Target, alkylmercury lyase: MDIELLVVNDCPSQETAAALLRHVLDEAGLPGTPIRTVTVTSQRQAEGLGFTGSPTIRIDGRDPFAEPGRPAGLSCRLYPTASGLAGLPEPGPLRQALERAARTPHT

Starting binder, a nanobody (VHH) of 117 residues: QLQLVESGGGLVQAGGSLRLSCTASGSAMGMGWFRQGPGKEREFVAVIYSANGYTYYVDSVKGRFTISRDNAKNTLYLQMNSLKSEDTAVYYCAAAVLERGKDVNYWGKGTRVTVSS

Computed backbone of the complex, before any changes:
């Protein structure tokens, strides 16, 4: 299972996003799973990666919160949650995405 | 502190249209609409981003609702067409602002929309 955390430089949510992801991995029974942090520094890089805003979490190359038609760019990202527009996804849906990925192992 | 004032709610028959407005006292990273129906939890409706104008909608309103912003008036709109009884709710304007390294949400008091069948 490949976990990537894609951020822009000086993303204010980077540390909180990493902590959330680590916490949710622990809850899912995956405490040893490494998280690769990728810093996106240019519009061209964002376009090449399909990066649609900071922070983005990818599980095996797929963003579980992808929004169709969202433009690539170096902007901050908001996640709609039950409590409002947040800079991070909700832990429950994130854990469900990780658990689904764990049931379909890479072979 | 960001102030948000909604208006435009009311009673409308199914199939009708209504436009909500939300005037903001300042800038935000993004603004959106949430709603809370009778006996339900508050749910996301739509968002528009300040930087690039990107919009996103919950599936149940796609094709019927349009979010937009008038930057000169600092006003957010929600055009609601083909209204259904399921759209009956208190609609809240929300704004996300980055304060001290965290995303902080500000909310209006809400405006009631009632769709009669």

The site lies almost entirely in target loops, chiefly between E67 and G87. In the starting design, binder Y49, Y54 and Y56 face the stretch from target E67 to L78, and binder M29 meets target C76 and L78. Binder F34, V47, A96, N105 and W107 gather around target G84 and L85. Numbering is sequential along each chain and follows no antibody scheme. All structures and binding outcomes here are computed predictions, not measurements.

## Variant 1: N52M

N52M is predicted to make the binder less potent than the starting design. Binder N52, in CDR2, only grazes target P71, and the methionine variant cannot be placed reliably, so the contacts do not explain the loss. N52 stays.

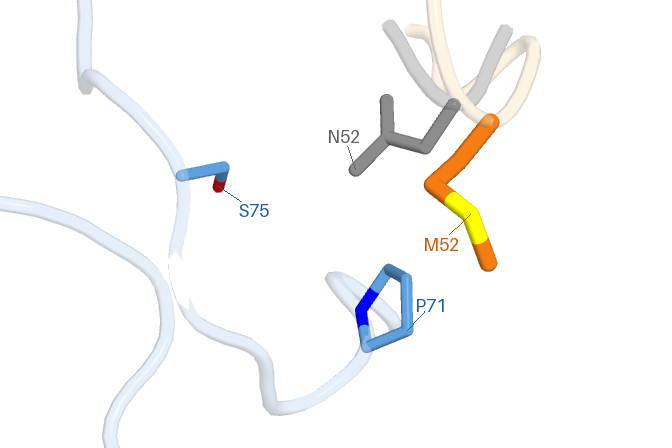
N52M beside target P71 and S75, with the old side chain gray, the new one orange and target residues blue. In every panel, a dashed line is a polar contact in that particular model; only those that persist from model to model count as bonds in the text.

## Variant 2: G30A

In the model, G30A makes the binder stickier toward the target. Glycine and alanine both sit just within reach of target L78 and L85, while contact with L78 passes from binder A96 to D103. The added methyl may steady the backbone or adjust the fit. G30A is carried forward.

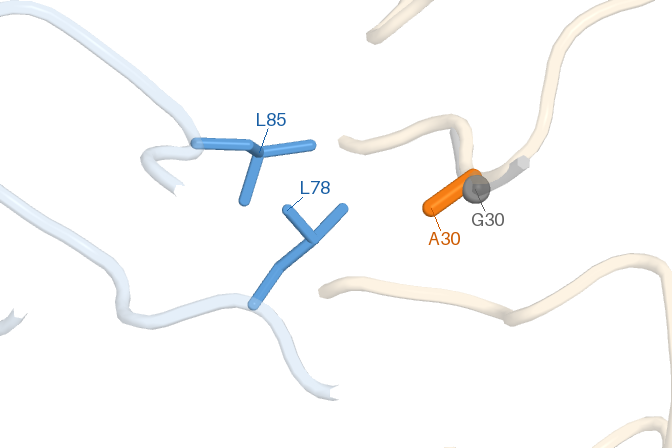
G30A with target L78 and L85.

## Variant 3: N105Y

Against N105Y, the best design so far is expected to remain much the better binder. Binder N105, late in CDR3, rests against target G84 and L85 and hydrogen bonds to the L85 backbone. The tyrosine variant has no dependable pose; its ring may be too large so near the target's main chain.

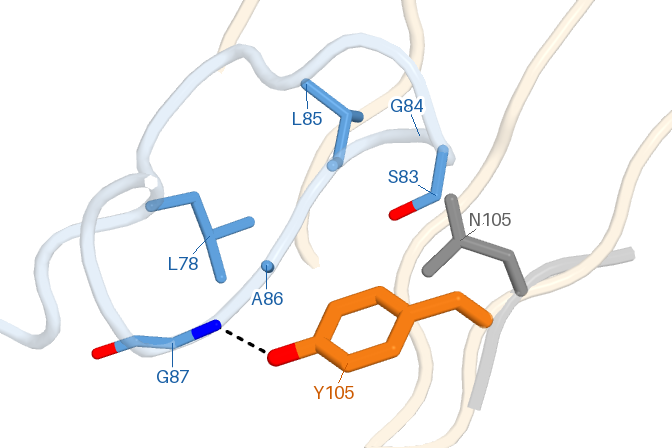
N105Y with target L78 and S83 through G87.

## Variant 4: Y49W

Y49W is predicted to bind far less potently than the best design so far. Binder Y49, at the start of CDR2, lies against target R70 and L78 and hydrogen bonds to the L78 backbone. Tryptophan keeps both neighbours but loses the bond, suggesting that the tyrosine hydroxyl matters.

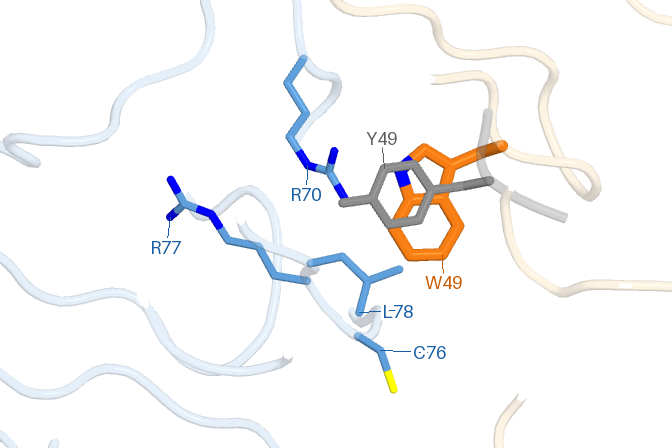
Y49W with target R70, C76, R77 and L78.

## Variant 5: Y54N

As modelled, Y54N leaves the binder much less sticky. The ring of binder Y54 covers target G69, R70 and P71. No reliable pose emerges with asparagine, which is probably too small and polar to replace that surface.

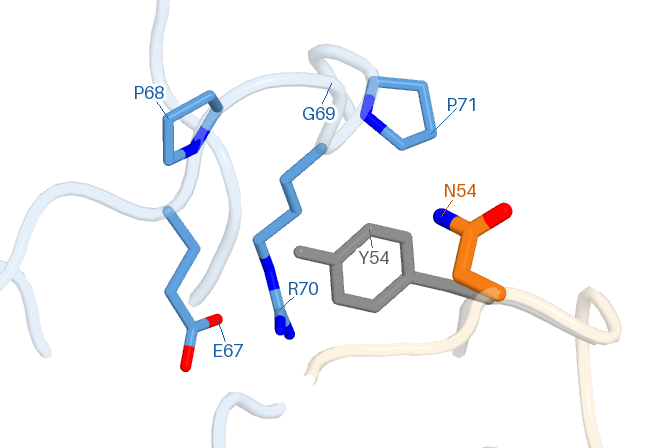
Y54N with target E67 through P71.

## Variant 6: A96I

With A96I, the binder is expected to fall behind the best design so far. Binder A96, at the base of CDR3, touches target L85, and isoleucine reaches target L78 too. Binder F44 gains contact with L85, but binder D103 loses its packing against L78, as does N105 against L85. The branched side chain may crowd its neighbours.

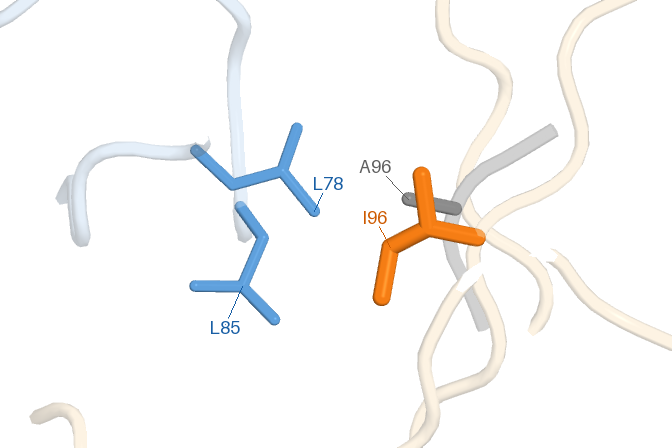
A96I with target L78 and L85.

## Variant 7: Y49R

Y49R sharply lowers predicted binding potency. Where tyrosine meets target R70 and L78 and bonds to the L78 backbone, arginine gives no trustworthy pose. Losing the phenol ring may be enough to explain this, and a positive charge near target R70 could add to the cost.

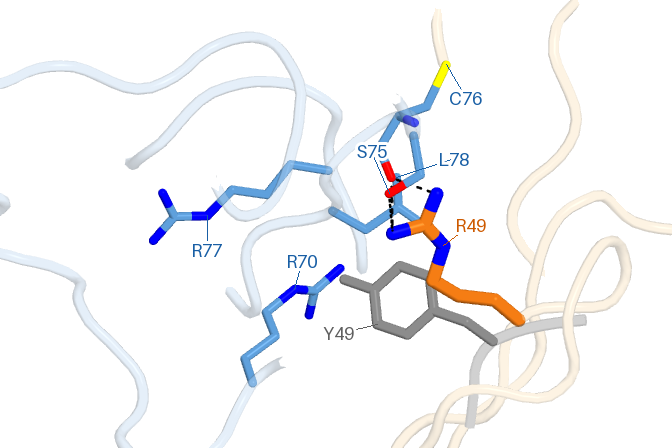
Y49R with target R70 and S75 through L78.

## Variant 8: D103W

D103W makes the modelled binder far stickier than the best design so far. Binder D103, in CDR3, touches target L78 and hydrogen bonds to the backbone of target G87. Tryptophan gives up that bond and lies across target C76 and L78. Covering this nonpolar patch with a broad ring plausibly outweighs the lost bond. D103W is carried forward with G30A.

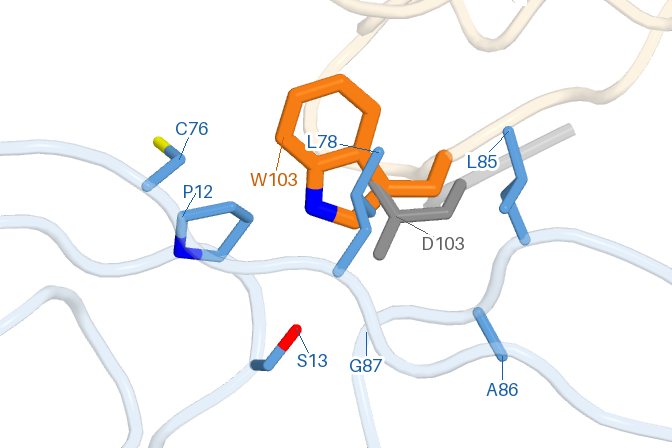
D103W with target P12, C76, L78, L85 and G87.

## Variant 9: Y54F

With Y54F, the binder is expected to roughly match the best design so far. In that design, binder Y54 hydrogen bonds to target E67 and leans on target R70 and P71. Phenylalanine loses the bond but touches all of these, plus target G69. The ring seems to matter more than the hydroxyl here. Y54 stays.

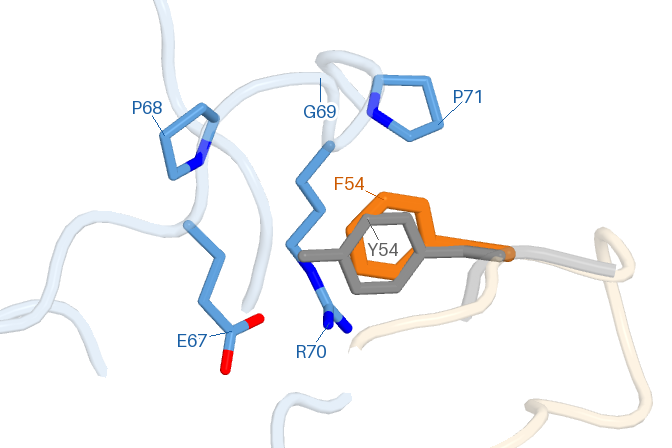
Y54F with target E67 through P71.

## Variant 10: G101L

G101L leaves predicted binding potency about the same. Either residue at this CDR3 position only brushes target P12, so the extra hydrophobic surface appears to go unused. Binder Y54 picks up contact with target G69, to no evident benefit. G101 stays.

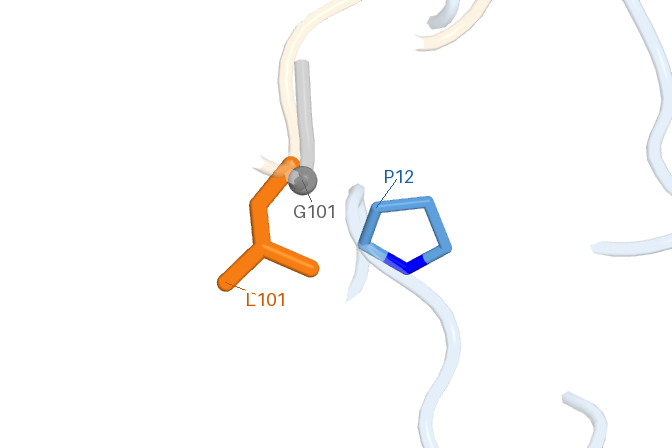
G101L with target P12.

## Variant 11: Y54T

In the model, Y54T makes the binder less sticky. Threonine loses the hydrogen bond to target E67 and the contact with target R70, and scarcely reaches target P71. As with asparagine, a short polar side chain seems a poor substitute for the ring.

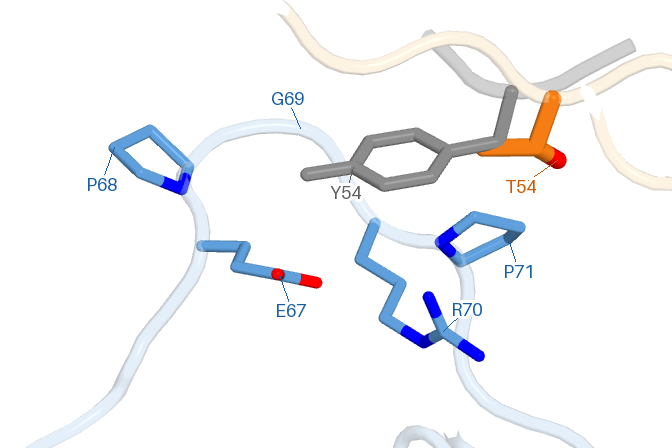
Y54T with target E67 through P71.

## Variant 12: N105T

N105T is expected to perform about as well as the best design so far. Threonine no longer packs against target L85, yet keeps the hydrogen bond to its backbone and the contact with target G84. Set beside N105Y, this suggests that a small polar residue suffices. N105 stays.

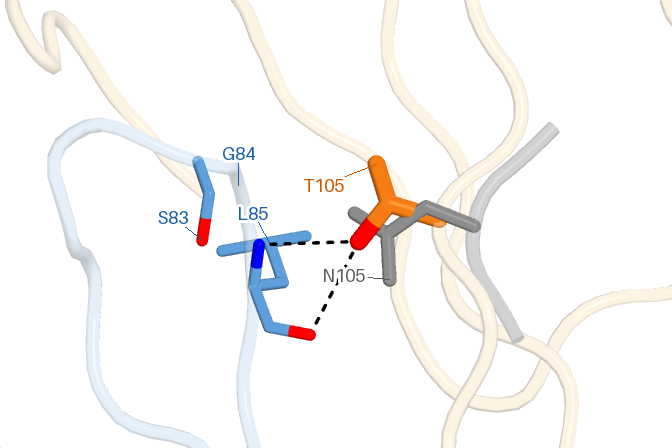
N105T with target S83, G84 and L85.

## Variant 13: Y49L

Y49L is predicted to make the binder far less potent. Leucine loses both the packing and the backbone bond at target L78, and only skims target R70. Hydrophobicity alone apparently cannot replace the reach and hydroxyl of tyrosine.

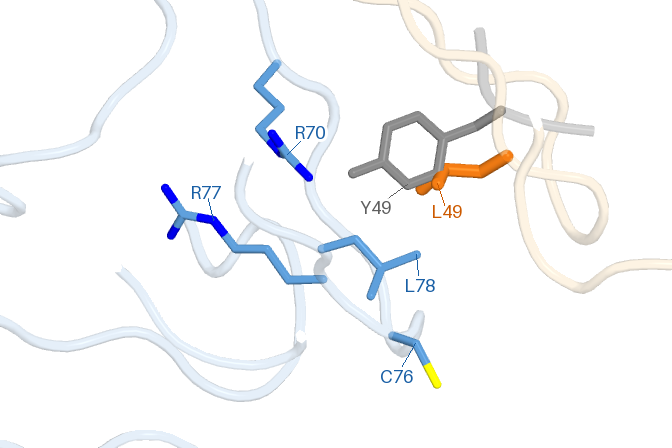
Y49L with target R70, C76, R77 and L78.

## Variant 14: M29Y

As computed, M29Y makes the binder stickier than the best design so far. In that design, binder M29, in CDR1, touches target L78. Tyrosine instead settles against target C76 and hydrogen bonds to its backbone, a directional anchor that may account for the gain. M29Y is carried forward with G30A and D103W.

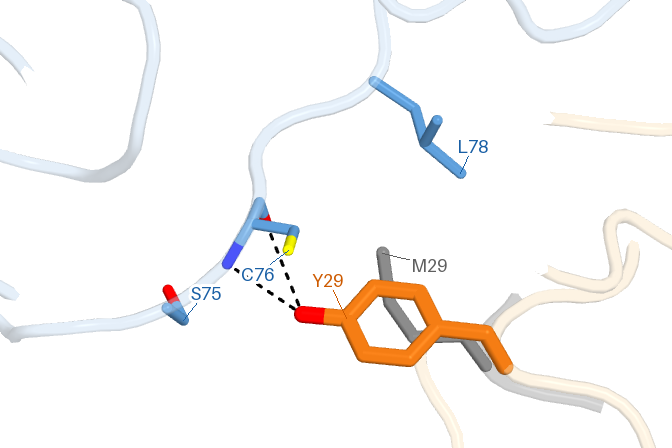
M29Y with target S75, C76 and L78.

## Variant 15: A30M

Against A30M, the best design so far is expected to remain the better binder. Methionine presses against target L78 and L85, which alanine hardly reaches, and binder Y29 gains contact with L78. However, binder Y49 loses its packing against L78, as does binder N105 against target G84. The longer side chain may displace more useful contacts. A30 stays.

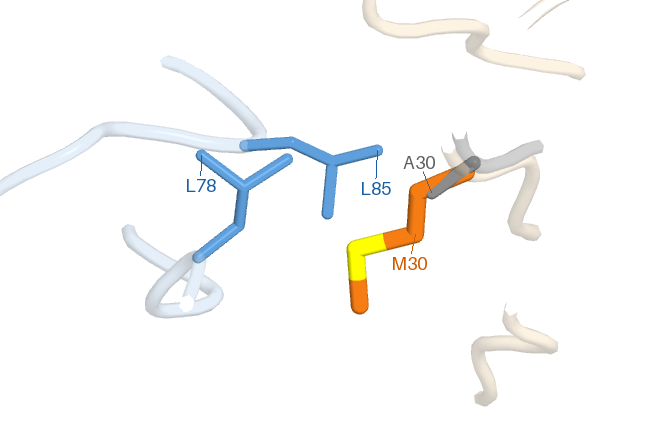
A30M with target L78 and L85.

## Variant 16: W103H

W103H greatly reduces predicted binding potency. Histidine keeps contact with target L78 and reaches target G87 but loses target C76, while binder N105 slips off target G84. The smaller, more polar ring probably covers the nonpolar patch less well. W103 stays.

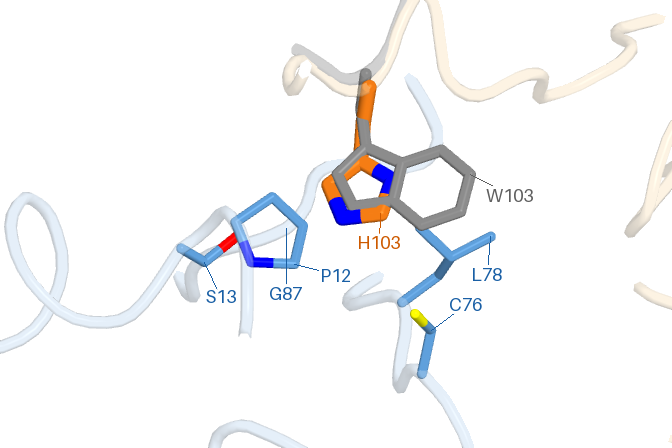
W103H with target P12, S13, C76, L78 and G87.

## The best design overall

The best design combines M29Y, G30A and D103W. It is predicted to bind far better than the start, and its interface is modelled with confidence.

Final sequence: QLQLVESGGGLVQAGGSLRLSCTASGSAYAMGWFRQGPGKEREFVAVIYSANGYTYYVDSVKGRFTISRDNAKNTLYLQMNSLKSEDTAVYYCAAAVLERGKWVNYWGKGTRVTVSS

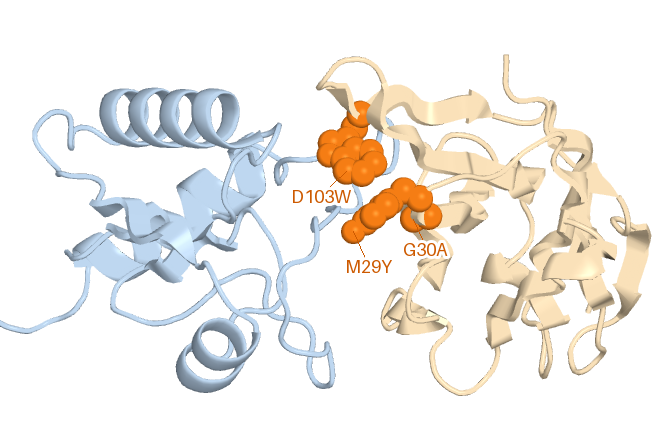
The whole final complex, with the target pale blue, the binder pale orange and the side chains that differ from the start as orange spheres.

## What this target wants

The predictions favor aromatic side chains laid against the target's loops, together with hydrogen bonds to their backbone. Binder position 49 prefers tyrosine, which meets target R70 and bonds to the target L78 backbone; tryptophan, arginine and leucine all fare far worse. Around target C76, the favored binder residues are tryptophan at 103, well ahead of aspartate or histidine, and tyrosine at 29.

Binder position 54 calls for a ring against target R70 and P71, either tyrosine or phenylalanine, and short polar residues are best avoided there. Binder position 105 shows the reverse preference: asparagine or threonine can bond to the target L85 backbone, while tyrosine is strongly disfavored.

Near target L78 and L85, the predictions favor alanine at binder positions 30 and 96, where the larger residues tried gain contacts at their neighbours' expense. At the rim, added hydrophobic bulk brings no predicted benefit: leucine at binder 101 changes little, and methionine at binder 52 does worse than asparagine.